# Swaps in an antibody Fv against type III pantothenate kinase

The target is type III pantothenate kinase (coaX) from Pseudoalteromonas translucida: MKLLIDVGNTSLKAKLWQNEQVQACDLNNLPWHAITHVIYACVGRSELLNAILAQAAFNSISCFEAKVTKTLGGLTCAYEHFNNLGIDRWLALIASFTLYPNKACIVVDAGTATTIDVLNCDGQHLGGWILPGLDLMTRSLTQNTQRVFDDENTPFTNQLGINTPNGLKNGALVATIGAINQAKPYLNDKNTQIIFAGGYGSLLQQQFKESIFDPMLVIKGLNYWYELDENSNKL

The starting Fv: VH: EVQLVQSGAEVKKPGSSVKVSCKASGGTFSSYAISWVRQAPGQGLEWMGVIIPIFGTANYAQKFQGRVTITADESTSTAYMELSSLRSEDTAVYYCARDYYDWSGYYFDYWGQGTLVTVSS VL: NFMLTQPHSVSESPGKTVTISCTRSSGSIASNYVQWYQQRPGSAPTTVIYEDNQRPSGVPDRFSGSIDSSSNSASLTISGLKTEDEADYYCQSYDSSNHYVVFGGGTKLTVL

This is the structural model for those sequences.
Amino acid sequence: MKLLIDVGNTSLKAKLWQNEQVQACDLNNLPWHAITHVIYACVGRSELLNAILAQAAFNSISCFEAKVTKTLGGLTCAYEHFNNLGIDRWLALIASFTLYPNKACIVVDAGTATTIDVLNCDGQHLGGWILPGLDLMTRSLTQNTQRVFDDENTPFTNQLGINTPNGLKNGALVATIGAINQAKPYLNDKNTQIIFAGGYGSLLQQQFKESIFDPMLVIKGLNYWYELDENSNKL
Amino acid sequence: EVQLVQSGAEVKKPGSSVKVSCKASGGTFSSYAISWVRQAPGQGLEWMGVIIPIFGTANYAQKFQGRVTITADESTSTAYMELSSLRSEDTAVYYCARDYYDWSGYYFDYWGQGTLVTVSS
Amino acid sequence: NFMLTQPHSVSESPGKTVTISCTRSSGSIASNYVQWYQQRPGSAPTTVIYEDNQRPSGVPDRFSGSIDSSSNSASLTISGLKTEDEADYYCQSYDSSNHYVVFGGGTKLTVL
Repeated sequence: MKLLIDVGNTSLKAKLWQNEQVQACDLNNLPWHAITHVIYACVGRSELLNAILAQAAFNSISCFEAKVTKTLGGLTCAYEHFNNLGIDRWLALIASFTLYPNKACIVVDAGTATTIDVLNCDGQHLGGWILPGLDLMTRSLTQNTQRVFDDENTPFTNQLGINTPNGLKNGALVATIGAINQAKPYLNDKNTQIIFAGGYGSLLQQQFKESIFDPMLVIKGLNYWYELDENSNKL
Repeated sequence: EVQLVQSGAEVKKPGSSVKVSCKASGGTFSSYAISWVRQAPGQGLEWMGVIIPIFGTANYAQKFQGRVTITADESTSTAYMELSSLRSEDTAVYYCARDYYDWSGYYFDYWGQGTLVTVSS
Repeated sequence: NFMLTQPHSVSESPGKTVTISCTRSSGSIASNYVQWYQQRPGSAPTTVIYEDNQRPSGVPDRFSGSIDSSSNSASLTISGLKTEDEADYYCQSYDSSNHYVVFGGGTKLTVL
């Protein structure tokens, strides 16, 4: 059983991996006697992560931090300076590459930022875009203009707005959909899989026929990163 | 082919609430605007507010803000208008109407049959 | 907020032509489309003109709509009047600045 930990800017997510599946865990009652590995990604400092790693060391459990590399297995990073790619984006690409072998993918993580990454069927990451997330798009206008206001209860839809909150929310969604659609020509492939993750991933997935929403994409990427990295170290 | 069928007439006491339903058939429900318009006896048409069901939120005429709630149920293709703190001047026929141009709000192409609400002591 | 002002009543003889005016109190009448509704006693309104001058299918061509920017008004014109045209007529526009629908006060047409 592996413990998988994703530390973002504002939260820590932890899951167990067993039998090729993600399982829930309770951080206050981790099954240390059954955990064989701790695999983690971290974008900053986390006191909670440090406590978990210390407890793992007390139980003689090895810990591995995921890193971006130029290549991993058959996957190649587009960035010349590959360390400049966010680890979450790399893990999402690893998961997409592993889960959808020989498929072109558009990988969309709709969190605080919306990231769009393009992966061809040969495992080459072609690059991507970073956009403000849906909430950040709306807040940027409400904080920086006097006549634009928001209503927390107004949903994001793809319709034209007939009031200010609808115009704001729907404009953000339509802009995001437009960016995703602009990624399609880079692949020139009828059999492209669009994969959504993040807090707004389900909302965006509803706008694209035959797309996938996977809220565990980055966590799965941690496990596949370890498996691919372990194989590279066998020799 | 589009039809809007409203709930039956109601008699209410002052201070109570009324909820009128408007069931749509023969078209797409979620993407069209549904407005509520009332007409007091011998008076003209008065717009109360609008909902687009896919948005789940409504916009209200200022006169009714705080007393009217407009909702929609996509699963039943039904819009609702609830008017609270009823007064005798709220006695009127209440109509639902659909906007022909999905997002413009400019043209009511289908009207419900109307629902008479009588407020009397 | 703007108002749409209509005459309270108009009358004319069968076979003649009547024009019902709809004057906008502030802002331009041309800024938003004007619709016209006919309401017979005891019935729901029906559309006779939409988008200033367009007729829905089934509305006779003796009904016409126009816009006069100089008087800031819309007009419904009914030619060849029939007794069945006796009804209340409402103009309607949209206040895009305040996001609400505006109706005129209505005009009672009597065919004598």

The site considered here is a mostly helical stretch of the target from Glu47 to Ser60, bordered by residues between Leu27 and Trp32, the loop residue Arg45, and the strand residues Tyr40 and Glu65. All structures and binding effects are computed predictions, not measurements.

Numbering is sequential along each chain and follows no antibody scheme. The starting Fv has no reliable placement on the target.

## Trial 1: heavy-chain I52L and F55M

When introduced into the starting Fv, heavy-chain I52L and F55M leave predicted binding just as poor. Both CDR-H2 positions stay hydrophobic, with altered branching at one and a flexible chain replacing a ring at the other. The placement remains too uncertain to interpret, and neither swap is kept.

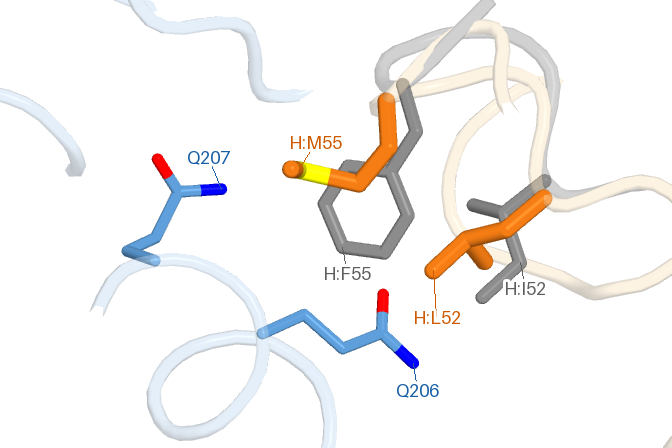
Heavy-chain I52L and F55M near target Gln206 and Gln207, with the old binder laid onto the new pose, old side chains gray, new ones orange and target residues blue. Throughout, dashed lines are the polar contacts of just the one model drawn; the text goes by what most predictions agree on, which may be fewer bonds.

## Trial 2: heavy-chain F55W, W103S and F108L

As for heavy-chain F55W, W103S and F108L, the Fv is predicted to bind as poorly as before. Enlarging a CDR-H2 ring while removing two from CDR-H3 still yields no dependable pose. The starting design stays.

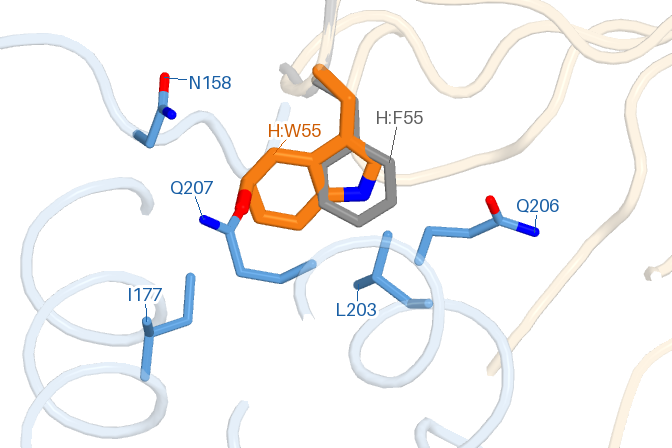
Heavy-chain F55W, with the old binder overlaid on the new pose, near target Asn158, Ile177, Leu203, Gln206 and Gln207.

## Trial 3: heavy-chain W103S and Y106W

Modeling suggests that, upon heavy-chain W103S and Y106W, the Fv gains a great deal of affinity. It now adopts a defined pose, with CDR-H3 Trp106 against target Phe58, while heavy-chain Ser103 makes no lasting contact.

A broad indole suits a phenyl ring, and removing bulk at 103 may help the loop settle, but the two effects cannot be separated. Both swaps carry forward in the best design so far.

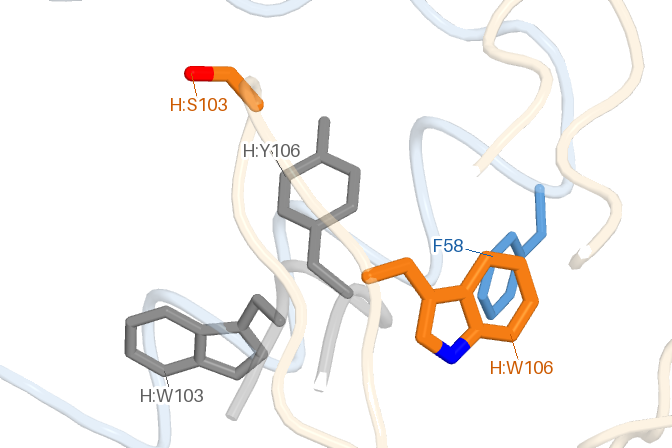
Heavy-chain W103S and Y106W with target Phe58, the old binder overlaid on the new pose.

## Trial 4: heavy-chain S103F, S104R and W106Y

With heavy-chain S103F, S104R and W106Y applied, predicted binding is slightly reduced. In CDR-H3, Phe103 gains a hydrophobic contact with target Leu53, and Tyr106 meets target Phe58 as the tryptophan does. Heavy-chain Arg104, like the serine it replaces, has no steady partner. These contacts do not explain the small decline, and the swaps are dropped.

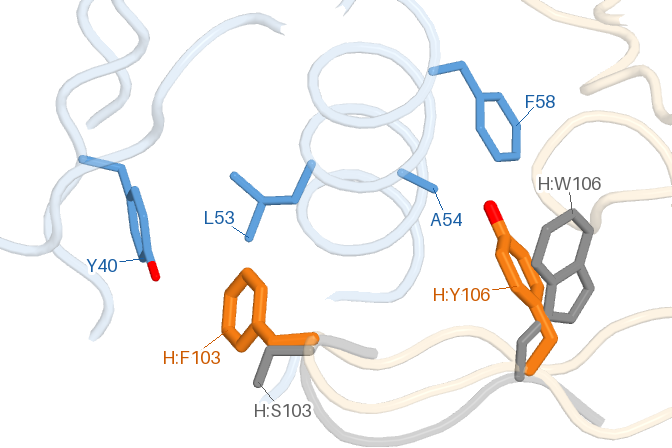
Heavy-chain W106Y and S103F with target Tyr40, Leu53, Ala54 and Phe58.

## Trial 5: heavy-chain D102N

When introduced into the best design so far, heavy-chain D102N impairs predicted binding. Neither the acid nor the amide at this CDR-H3 position holds on to the target.

Elsewhere, heavy-chain Thr28 and Ser31 reach target Glu47, and heavy-chain Tyr100 hydrogen-bonds to target Asn50, while light-chain His99 loses its packing against target Ala57. Removing the charge may shift how the Fv sits, and the added contacts apparently do not compensate. The aspartate stays.

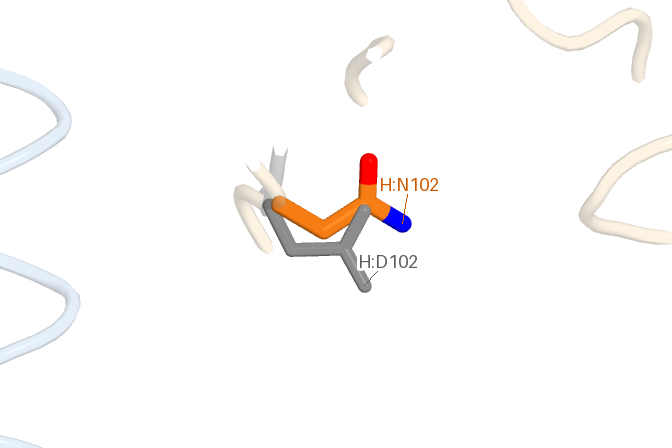
Heavy-chain D102N, with no target residue close enough to draw.

## Trial 6: heavy-chain V50R, W106Y and F108L

As for heavy-chain V50R, W106Y and F108L, the Fv is expected to bind worse, and its pose becomes unreliable. Beforehand, CDR-H2 Val50 and CDR-H3 Trp106 both lie against target Phe58, while heavy-chain Phe108 has no steady target contact. A long, charged arginine plausibly disrupts this hydrophobic cluster, although it is not tested alone. None of the swaps is kept.

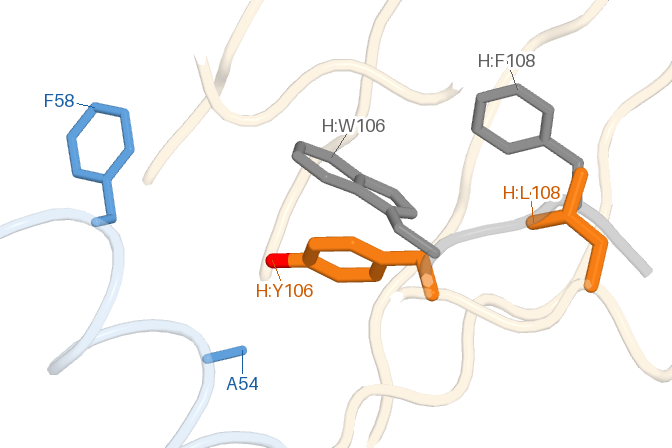
Heavy-chain W106Y and F108L with target Ala54 and Phe58.

## Trial 7: heavy-chain A33V, W106Y and F108L

Modeling suggests that, upon heavy-chain A33V, W106Y and F108L, the Fv loses a little affinity. CDR-H1 Val33 reaches target Ala51 and Ala54, which the smaller alanine does not. Heavy-chain Thr28 and Ser31 also pick up target Glu47, and heavy-chain Thr57 meets target Gln55.

However, heavy-chain position 106 lets go of target Phe58, which may offset those gains, and position 108 still has no partner. The best design so far is unchanged.

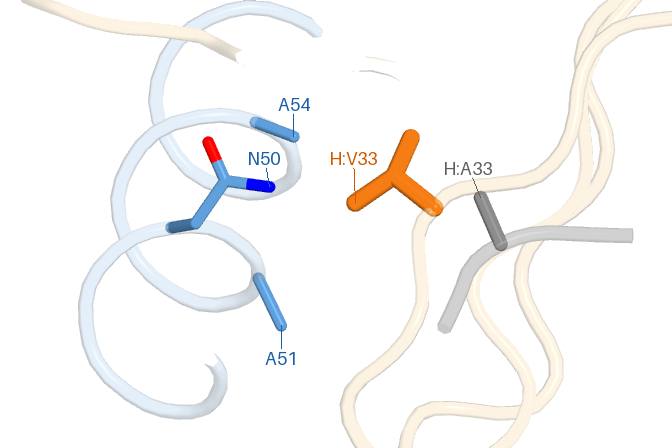
Heavy-chain A33V with target Asn50, Ala51 and Ala54.

## Trial 8: heavy-chain D99G, D102S and S103R

With heavy-chain D99G, D102S and S103R applied, predicted binding is enhanced. Where serine has no partner, CDR-H3 Arg103 forms a salt bridge with target Glu65. Heavy-chain positions 99 and 102 make no steady target contact before or after. Heavy-chain Ser31, Tyr100 and Tyr101 gain contacts with target Glu47, Arg45 and Leu53 respectively, while light-chain His99 slips off target Ala57.

Removing two acids and adding a base may suit a site bearing glutamates, and glycine may let the loop bend differently. No single swap can take the credit, and all three carry forward.

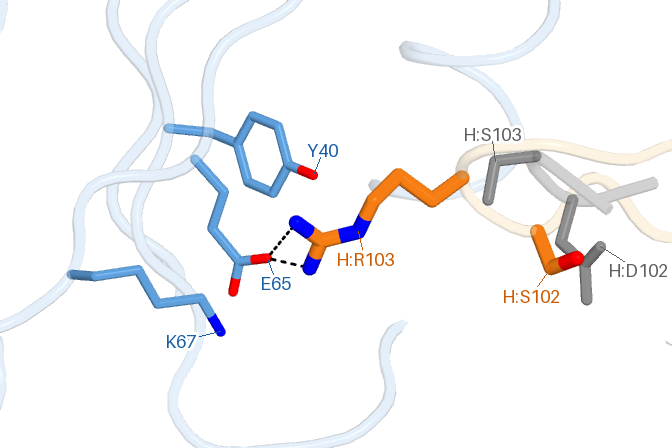
Heavy-chain S103R and D102S with target Tyr40, Glu65 and Lys67.

## Trial 9: heavy-chain G99D, S102D and W106Y

When introduced together, heavy-chain G99D, S102D and W106Y severely impair predicted binding. Of the replaced residues, only Trp106 steadily touches the target, at Ala54 and Phe58. Afterward the Fv cannot be placed with confidence, even though heavy-chain Arg103 remains. The restored acids may alter the loop's shape or charge unfavorably, but this trial alone cannot separate them from the ring change. The swaps are discarded.

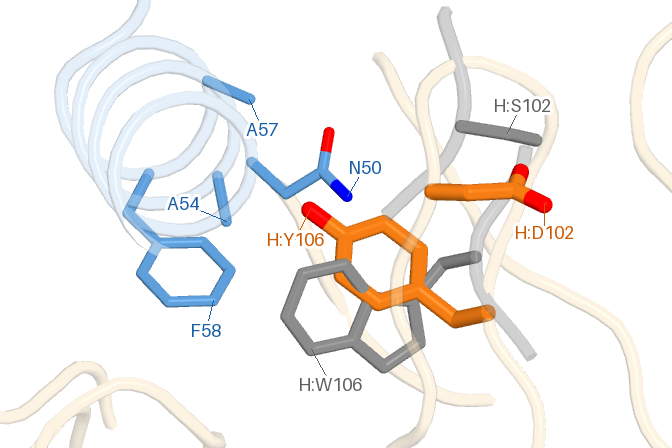
Heavy-chain W106Y and S102D with target Asn50, Ala54, Ala57 and Phe58.

## Trial 10: heavy-chain R103T

As for heavy-chain R103T, the Fv is predicted to bind about as well as before. The short threonine gives up the salt bridge to target Glu65 and only grazes target Tyr40. Meanwhile, heavy-chain Ile54 meets target Asn28, and heavy-chain Tyr101 gains a backbone hydrogen bond to target Asn50. The bridge thus seems dispensable, perhaps because these contacts compensate. Arginine stays in the best design so far.

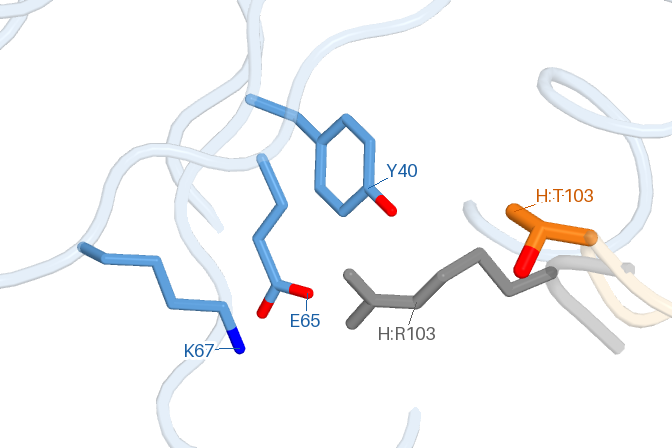
Heavy-chain R103T with target Tyr40, Glu65 and Lys67.

## Trial 11: heavy-chain W106Y

Modeling suggests that, upon heavy-chain W106Y alone, the Fv gains affinity by a large margin. Tyrosine keeps the contact with target Phe58 and gives up the one with target Ala54. In CDR-H2, Phe55 now reaches target Leu30, and Asn59 hydrogen-bonds to target Gln55 and the backbone of target Phe58. Heavy-chain Ser31 leaves target Glu47. The smaller ring may let CDR-H2 seat more closely, and the swap carries forward.

This design differs from that of trial 9 only at heavy-chain 99 and 102. Glycine and serine, as a pair, are therefore strongly favored over two aspartates here.

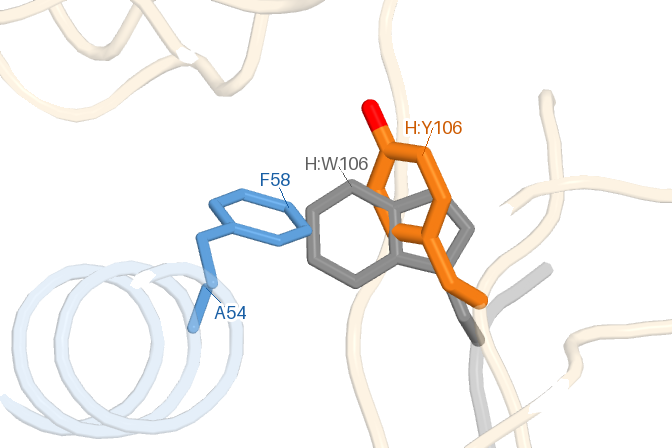
Heavy-chain W106Y with target Ala54 and Phe58.

## Trial 12: light-chain Y94W

With light-chain Y94W applied, predicted binding is roughly maintained. Either ring at this CDR-L3 position rests on target Phe58. Heavy-chain Thr28 and Ser31 gain target Glu47, and heavy-chain Ile54 gains target Leu27. In exchange, packing is lost between heavy-chain Asn59 and target Phe58, and between light-chain His99 and target Ala57. The changes appear to cancel, and tyrosine stays.

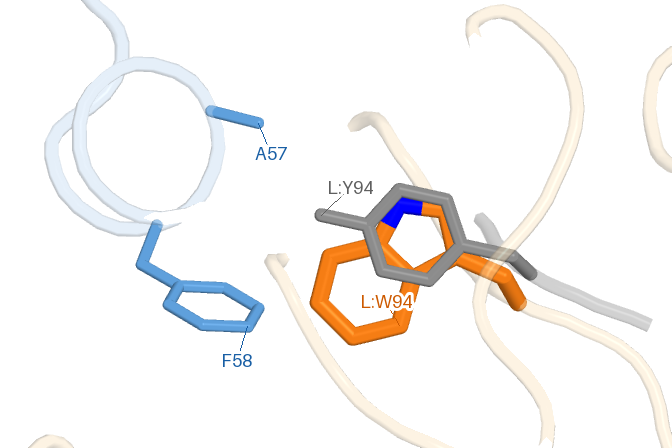
Light-chain Y94W with target Ala57 and Phe58.

## Trial 13: heavy-chain Y106F

When introduced into the best design so far, heavy-chain Y106F weakens predicted binding. The ring still meets target Phe58, but light-chain His99 no longer rests on target Ala57. Only the hydroxyl is removed, so it seems to matter, perhaps by positioning neighboring loops, since it shows no hydrogen bond to the target. The swap is dropped.

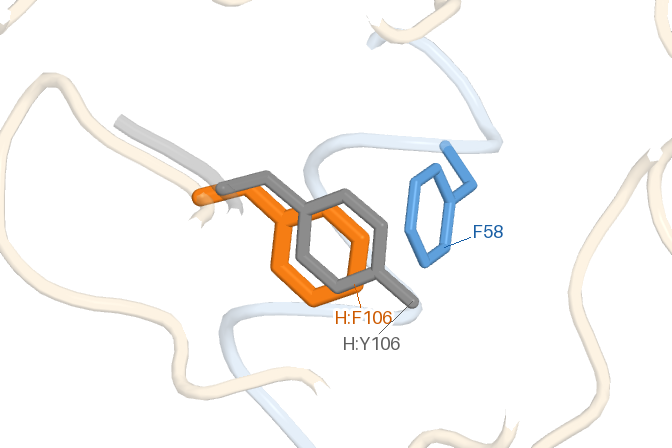
Heavy-chain Y106F with target Phe58.

## Trial 14: heavy-chain V50F and R103N

As for heavy-chain V50F and R103N, the Fv is expected to bind worse. Heavy-chain Phe50 touches target Phe58 as valine does, while heavy-chain Asn103 loses arginine's hydrogen bond to target Tyr40 and salt bridge to target Glu65.

In CDR-H2, Ile52 comes away from target Ala54 and Phe58, and Asn59 loses its bond to target Gln55. Heavy-chain Thr28 and Tyr32 gain contacts with target Glu47. The bulkier ring may push its neighbors off the helix, though either swap could be responsible. Neither is kept.

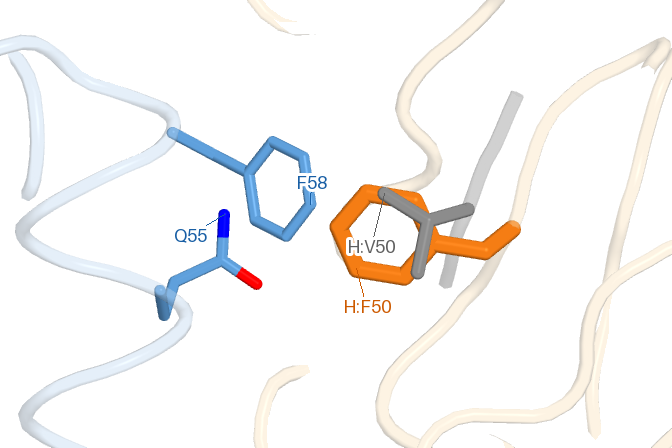
Heavy-chain V50F with target Gln55 and Phe58.

## The final design and what the target wants

The best design overall comes from trial 11: VH: EVQLVQSGAEVKKPGSSVKVSCKASGGTFSSYAISWVRQAPGQGLEWMGVIIPIFGTANYAQKFQGRVTITADESTSTAYMELSSLRSEDTAVYYCARGYYSRSGYYFDYWGQGTLVTVSS VL: NFMLTQPHSVSESPGKTVTISCTRSSGSIASNYVQWYQQRPGSAPTTVIYEDNQRPSGVPDRFSGSIDSSSNSASLTISGLKTEDEADYYCQSYDSSNHYVVFGGGTKLTVL

It carries heavy-chain D99G, D102S and W103R, with the original Tyr106 restored. It is predicted to bind far better than the start, through an interface modeled with moderate confidence.

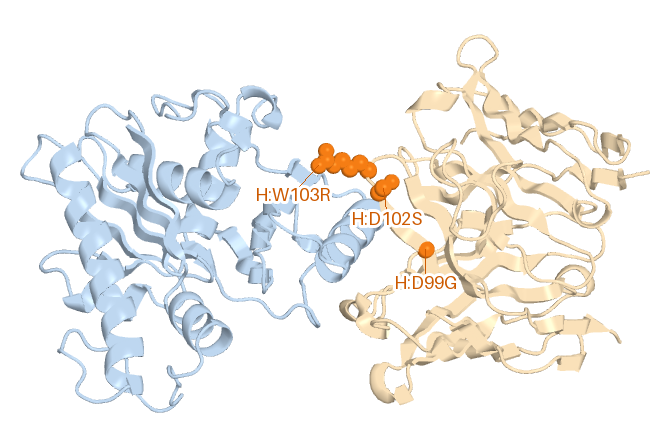
The final complex, with the target pale blue, the binder pale orange and side chains that differ from the start as orange spheres.

The predictions favor a hydrophobic cradle around target Phe58, built from heavy-chain Val50, Ile52 and Tyr106 and light-chain Tyr94. In the final loop, tyrosine is preferred at heavy-chain 106 over tryptophan or phenylalanine, whereas light-chain 94 also accepts tryptophan. Heavy-chain Phe55 extends the packing toward target Leu30 and Trp32, and heavy-chain Tyr101 covers target Leu53, Ala54 and Ala57.

Heavy-chain Asn59 and light-chain His99 supply hydrogen bonds around the end of the helix. Heavy-chain Arg103 reaches target Tyr40 and Glu65, though threonine does about as well where tested. Small, neutral residues are favored as a pair at heavy-chain 99 and 102.

The predictions argue against restoring both acids there and, less certainly, against large or charged residues at heavy-chain 50. They also give no reason to seek contacts with target Glu47 at the expense of those around target Ala57 and Phe58.